# Designing a nanobody against a DUF4268 domain

This site on a DUF4268 domain-containing protein from Bacillota mixes hydrophobic side chains with charged ones, many of them acidic, across a helix, a strand and nearby loops. A binder has to cover the greasy patches without stripping water from charges that it cannot pair. All effects on binding described here, and the structures behind them, are computed rather than measured.

Target sequence: MFFRKKADEEMLKFFWAWFEQNEEWIIATSKTDRMAVVNAVDEKLSPAFACYHVEIEFQLGYNDGHGEFFFFDLNKRALRKDAEKLASLMPAKLQQNWTFIIEH

Starting nanobody: QVQLAESGGGLVQAGGSLRLSCAASGRTSSIYSMGWFRQAPGKERDFVAGIRLYNGSTYYADSVKGRFTITRDNYKNTLYLQMDSLKPEDTAVYYCKGSVDSGGGLFRVMVWGQGTLVTVSS

Structure prediction before any mutation:
């Protein structure tokens, strides 16, 4: 029987598509209004994790032409499995300039 | 850049109530969200409740939903946790958490308060 909390995979795919389509805005806006970038990322990603009833935790950085995206599993095994799914869905083009890291 | 200071912990009998406070100071305009975590002896730090500042949405762990209420006074930059119908299993050190812009190369980092002990006796 399966009752494990599970992120919405279609929303995870939608998140990456949005991120890739808006990468130029993300990079440019991170220089002048970082809060707008963080809030947009949260708005697009959090719905995929609604079943957990927690605020997802993440960090972003963009330095010297390279982006870093840290996702925190909050020491929850189910959330880490979904974070690994999220990582597996990251478009190859984005991986050229962005590193995705799962943290505890 | 942002400092968090908890208060309001103490000893209370089961069924009682406590109100925790978390005063935020420093670059408080850089805060994205705030919340409460707790750590019981021998256990990992666990989520209790949180609030997003940009839309006011709140989140509660299943174990506290209906008994705990998170609120924020934007005027005072203070986060509150009203804890009602307390149980012995609520005994823990309670930590205030903020998700903030670091001011450096990371757009969002977690900052933690020092913790305040809540002991619920049967």
């Amino acid at each position: 029987m399966f009752f494990r909390k599970k992120a919405d995979e279609e929303m995870l795919k939608f998140f990456w598509a949005w991120f890739e389509q808006n990468e130029e805005w993300i990079i440019a806006t991170s220089k002048t209004d970082r809060m707008a970038v963080v809030n947009a990322v949260d708005e697009k990603l959090s719905p995929a994790f609604a079943c957990y009833h927690v605020e997802i935790e993440f960090q972003l950085g963009y330095n010297d032409g390279h982006g870093e995206f840290f996702f925190f599993d909050l020491n929850k095994r189910a959330l880490r499995k979904d974070a690994e799914k999220l990582a597996s869905l990251m478009p190859a083009k984005l991986q050229q300039n962005w590193t995705f890291i799962i943290e505890h | 850049q942002v400092q968090l200071a908890e208060s309001g912990g103490g000893l209370v009998q089961a069924g009682g109530s406590l109100r925790l406070s978390c005063a935020a100071s420093g670059r408080t305009s850089s805060i994205y969200s705030m919340g409460w975590f707790r750590q019981a002896p021998g256990k990992e730090r666990d989520f209790v409740a949180g609030i997003r500042l940009y839309n006011g949405s709140t989140y509660y762990a299943d174990s506290v939903k209906g008994r705990f209420t998170i609120t924020r006074d934007n005027y005072k930059n203070t986060l509150y946790l009203q804890m009602d119908s307390l149980k012995p299993e609520d005994t823990a050190v309670y930590y205030c958490k903020g998700s903030v812009d670091s001011g450096g190369g990371l757009f969002r980092v977690m900052v933690w308060g020092q913790g305040t002990l809540v002991t619920v006796s049967s």

Numbering is sequential along each chain and follows no antibody scheme. At the start, CDR1 residue Y32 rests on target M35 and V38, while CDR2 residues R52 and Y54 bond to target D42. In CDR3, F107 lies between helix and strand, and K97 and R108 pair with target E55 and E57. Every substitution is in the nanobody, and each mutant is compared with the baseline, the best design so far.

## 1. Y59L

With Y59L in CDR2, predicted binding is stronger, and the mutant becomes the baseline. Leucine lies against the same target loop residues as tyrosine, H53, V54 and E55. A smaller aliphatic side chain may fit this loop more comfortably, though the unchanged contacts do not establish why.

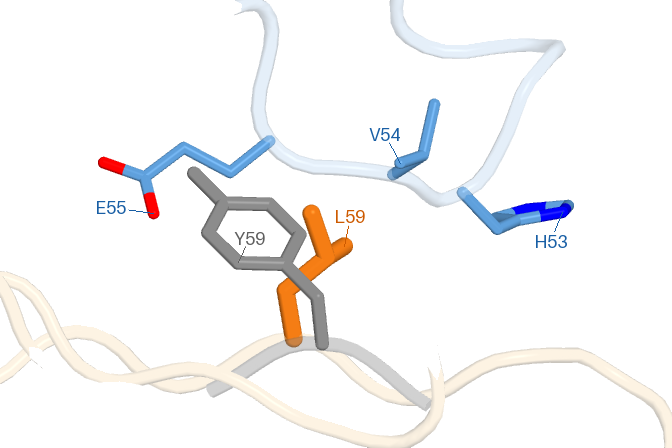
Y59L beside target H53, V54 and E55, with the old side chain gray, the new one orange and target residues blue. Only one of the repeated predictions is pictured each time, with dashes for its possible hydrogen bonds; the text goes by what most predictions agree on, which may be fewer bonds.

## 2. Y32I

Predicted affinity falls sharply with Y32I in CDR1, so tyrosine stays. Its ring covers M35 and V38 on the target helix, whereas the mutant cannot be placed reliably. A shorter, β-branched side chain may be a poor replacement for that flat surface.

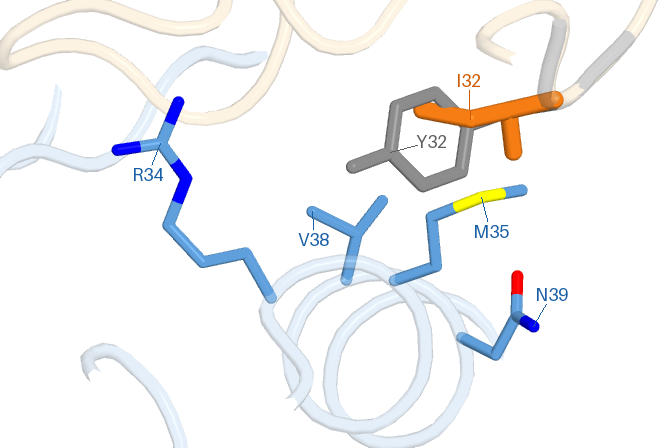
Y32I near target R34, M35, V38 and N39.

## 3. S102Y and L106M

The CDR3 pair S102Y and L106M is predicted to be strongly deleterious and is dropped. S102 grazes target R34, and tyrosine finds no lasting partner. Methionine keeps leucine's contacts with target R34, Q59 and F70 and adds L60. These small changes do not explain the loss.

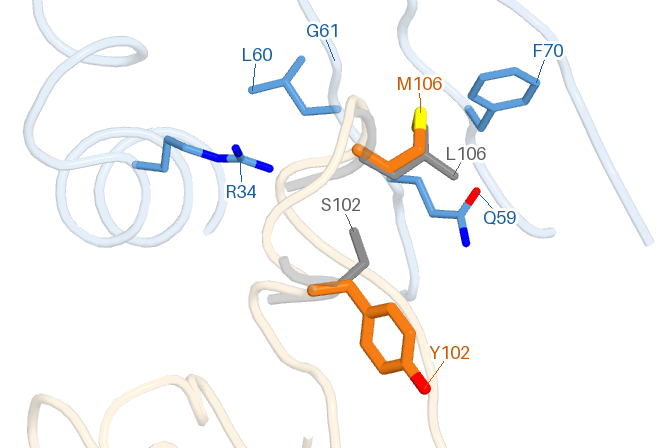
S102Y and L106M with target R34, Q59, L60 and F70.

## 4. R52K and G105E

Predicted affinity rises with R52K in CDR2 and G105E in CDR3, and both are carried forward. Lysine preserves arginine's salt bridge to target D42 and hydrogen bond to S46. Glutamate rests against target N63, which glycine only brushes. Binder D101 also gains packing against target R34, while binder L106 loses its backbone bond to that residue. The added packing may help, but neither substitution is tested alone.

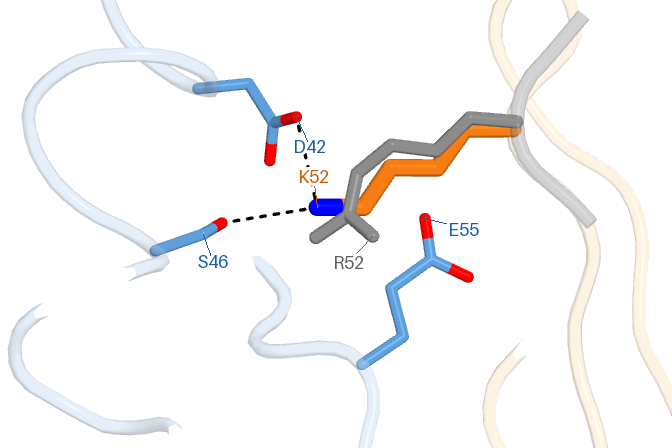
R52K with target D42, S46 and E55.

## 5. Y32I and L106R

Combining Y32I with L106R makes predicted binding much weaker, and the baseline stands. Here isoleucine does reach target M35 and V38. Arginine replaces a loosely engaged leucine, hydrogen-bonding to target R34 and Q59 and forming a salt bridge with target E103. The richer contacts do not account for the result. Y32I is a plausible cause, given its effect alone.

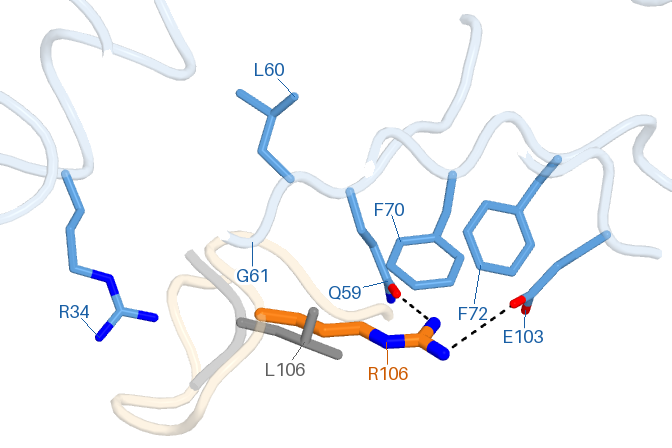
L106R among target R34, Q59, F70 and E103.

## 6. Y32W and G103Y

Predicted affinity is far lower with Y32W and the CDR3 substitution G103Y, so neither is kept. Tryptophan retains target M35 and V38, extends to D42 and hydrogen-bonds to N39. Position 103 stays at the fringe of target R34. Binder K52 loses its hydrogen bond to target S46, so the larger ring may disturb CDR2, although removing a loop glycine could also be costly.

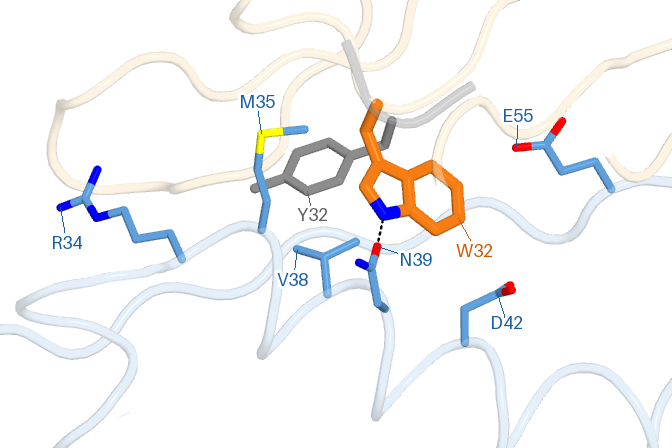
Y32W against target M35, V38, N39 and D42.

## 7. R108S and M110F

R108S and M110F in CDR3 are together predicted to be beneficial, and both enter the baseline. Serine gives up arginine's salt bridges to target E55 and E57 and its contacts with V38 and F58, making a backbone hydrogen bond to target Q59 instead. Phenylalanine keeps methionine's packing against target E57 and F72 and adds Q59.

The surroundings rearrange as well. Target E55 loses its bonds to binder S33 and K97 but gains a backbone hydrogen bond from I51 and packing from K52. Binder S99 releases target E57, and binder L106 regains its bond to target R34. Exposed salt bridges often barely repay their desolvation cost, which may make this trade worthwhile.

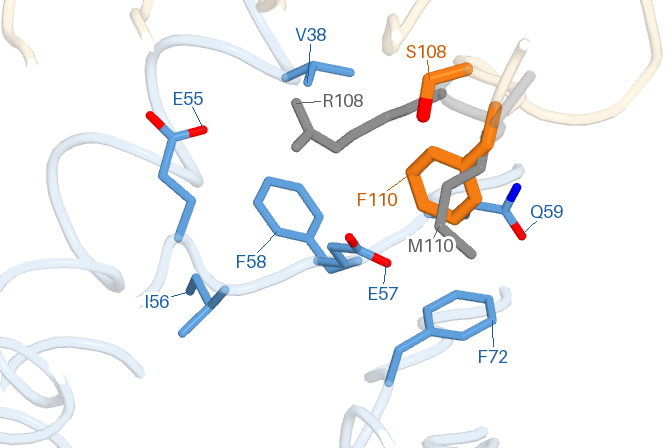
R108S and M110F with target E55, E57, Q59 and F72.

## 8. L59D and D101K

Predicted binding is far weaker with L59D and D101K, which are discarded. The mutant has no dependable modelled position, but the baseline suggests two problems. Aspartate would put a negative charge where leucine meets target H53, V54 and E55, and lysine would turn the salt bridge with target R34 into a repulsion.

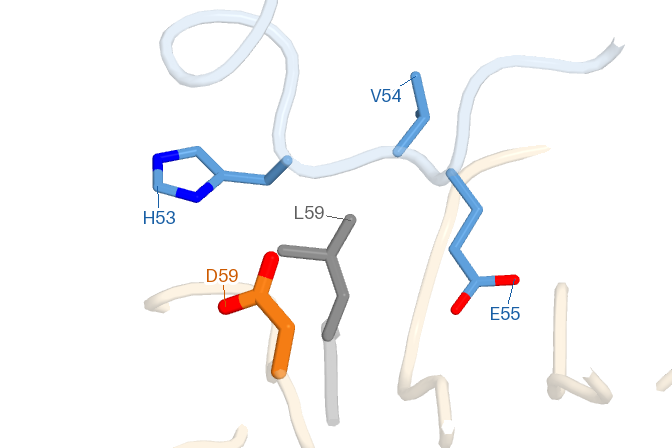
L59D beside target H53, V54 and E55.

## 9. I51L and Y54G

With I51L and Y54G in CDR2, predicted affinity falls steeply, and the baseline is unchanged. Glycine removes the ring that lies on target N39 and E43, along with the hydrogen bond to D42. Position 51 loses its backbone bond to target E55, and binder K52 loses packing and its bond to target S46. The whole loop appears to loosen, though the effects of the two substitutions cannot be separated.

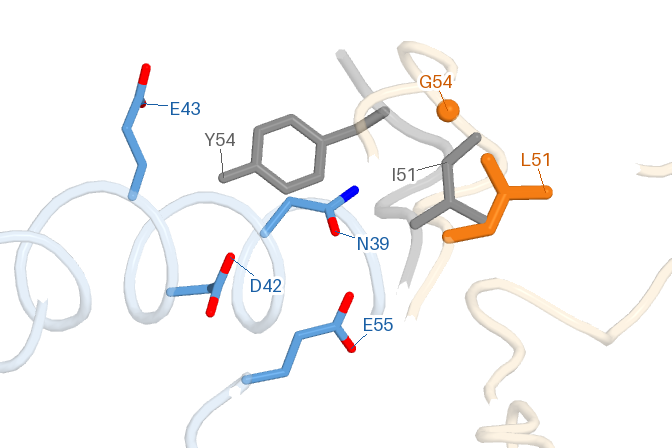
I51L and Y54G with target N39, D42, E43 and E55.

## 10. I31N

I31N in CDR1 is predicted to be strongly deleterious and is not kept. Both side chains only skim target M35. Some packing is gained elsewhere, but framework D46 loses its salt bridge to target K76, and framework D62 its hydrogen bond to target H53. Local contacts offer no explanation; isoleucine may support the loop's shape or the nanobody's orientation.

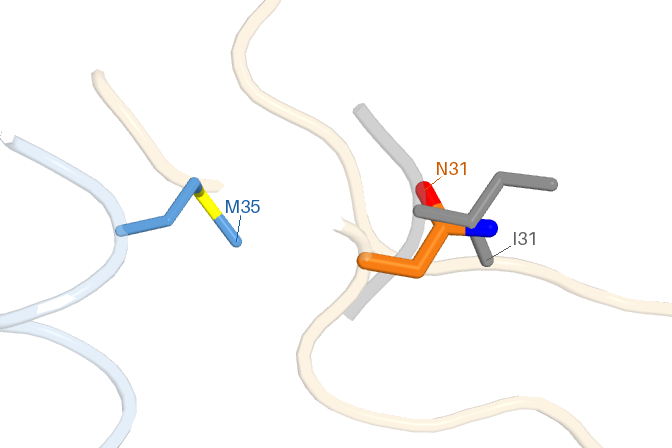
I31N near target M35.

## 11. G50D and G103N

The mutant carrying G50D in CDR2 and G103N has much lower predicted affinity, so both glycines stay. Aspartate brings its negative charge close to target E55, which gains a salt bridge with binder K52 but loses the backbone bond from binder I51. Position 103 still hardly reaches target R34. Repulsion and crowding at position 50 are a likely, though unisolated, cause.

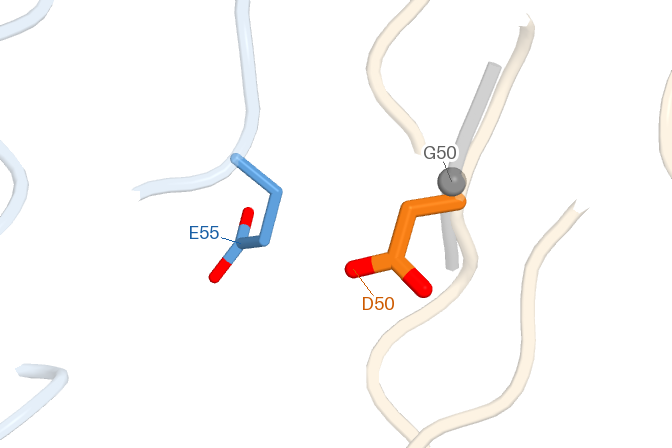
G50D next to target E55.

## 12. S33T

S33T in CDR1 is predicted to be roughly neutral, and the baseline keeps serine. Either residue makes only marginal contact with target E55, so the extra methyl group seems to be tolerated without adding anything.

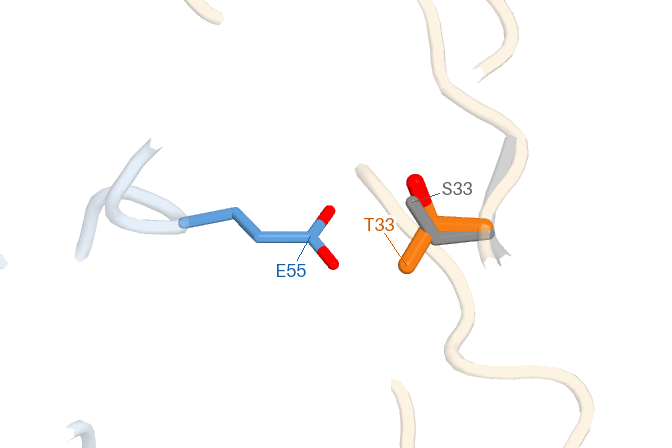
S33T near target E55.

## 13. G104T and S108R

Predicted binding becomes much weaker with G104T and S108R in CDR3, and both are dropped. Threonine keeps glycine's backbone bond to target R34. Arginine recovers its salt bridge to target E55, but that glutamate loses its contacts with binder F47, I51 and K52. Arginine may draw it away from a better arrangement, or threonine may strain the loop.

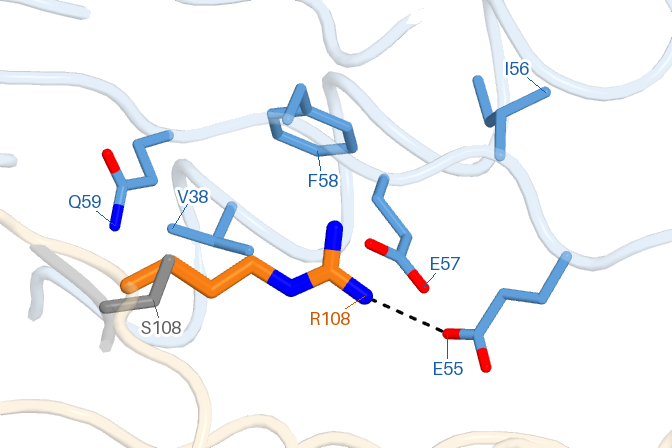
S108R with target E55, E57, F58 and Q59.

## 14. G104S and L106F

G104S with L106F gives far lower predicted affinity, leaving the baseline in place. Before the change, both positions bond to target R34 through their backbones, and leucine lies against target Q59 and F70. The mutant's structure is too uncertain to interpret. Lost glycine flexibility and a bulkier ring are both possible causes.

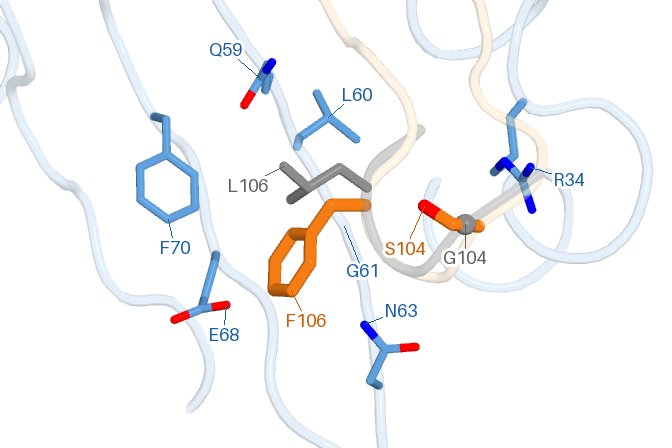
G104S and L106F with target R34, Q59, N63 and F70.

## 15. L59Y and V109R

Predicted affinity falls a long way with L59Y and the CDR3 substitution V109R, and neither is retained. Leucine covers target H53, V54 and E55, valine just grazes target Q59, and the mutant yields no reliable arrangement. Restoring tyrosine reverses an earlier predicted gain, but the long, charged arginine may contribute too.

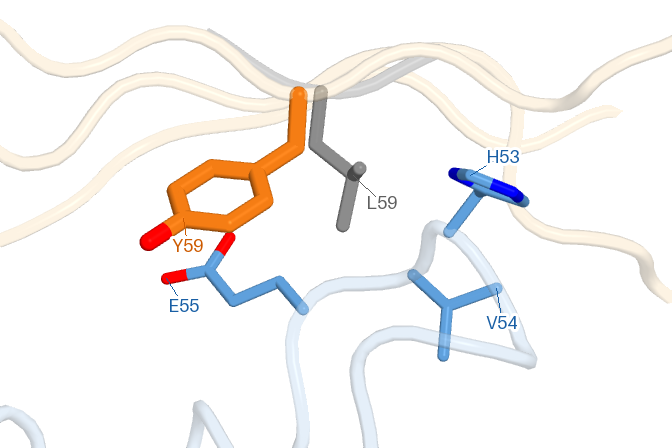
L59Y beside target H53, V54 and E55.

## 16. S108Y

On its own, S108Y makes predicted binding much weaker, so serine stays. Tyrosine keeps the backbone bond to target Q59, adds packing against V38 and Q59, and bonds to the backbone of target F58. However, binder I51 loses its bond to target E55, and binder F110 leaves target Q59. As with arginine, a large side chain here seems to gain contacts at the expense of other residues.

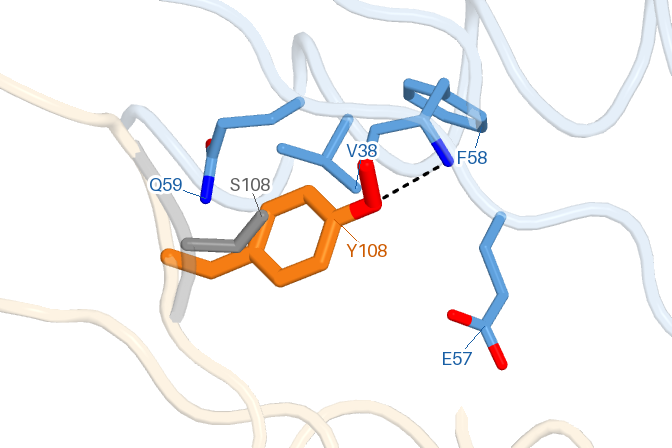
S108Y among target V38, E57, F58 and Q59.

## The final design and what this target favors

The best design carries R52K, Y59L, G105E, R108S and M110F, and its predicted binding is much stronger than that of the starting nanobody.

Final sequence: QVQLAESGGGLVQAGGSLRLSCAASGRTSSIYSMGWFRQAPGKERDFVAGIKLYNGSTLYADSVKGRFTITRDNYKNTLYLQMDSLKPEDTAVYYCKGSVDSGGELFSVFVWGQGTLVTVSS

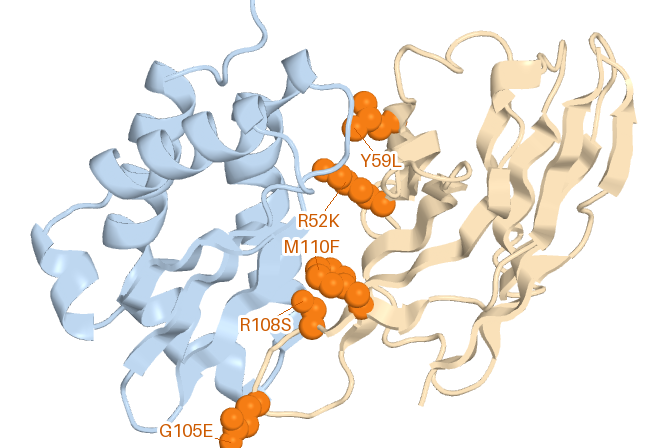
The final complex, with the target pale blue, the binder pale orange and side chains that differ from the start as orange spheres.

Along the target helix, the predictions favor tyrosine at binder position 32, over target M35 and V38, with binder K52 and Y54 engaging target D42 and binder D101 pairing with target R34. Against the target loop at H53 to E55, they favor leucine at binder position 59.

Along the strand, they favor backbone hydrogen bonds and hydrophobic packing from CDR3. Binder F107, never varied, spans helix and strand and bonds to the backbone of target L60. Around it, the preferred binder combination is E105, L106, a small serine at 108 and an aromatic F110.

The predictions argue against bulk at binder position 108 and a polar asparagine at 31. With less certainty, since these changes come in pairs, they also disfavor acids at binder positions 50 and 59 near target E55, a positive charge at 101, and replacing G103 or G104. Extra contacts alone are a poor guide, especially when they cost the backbone bond between binder I51 and target E55.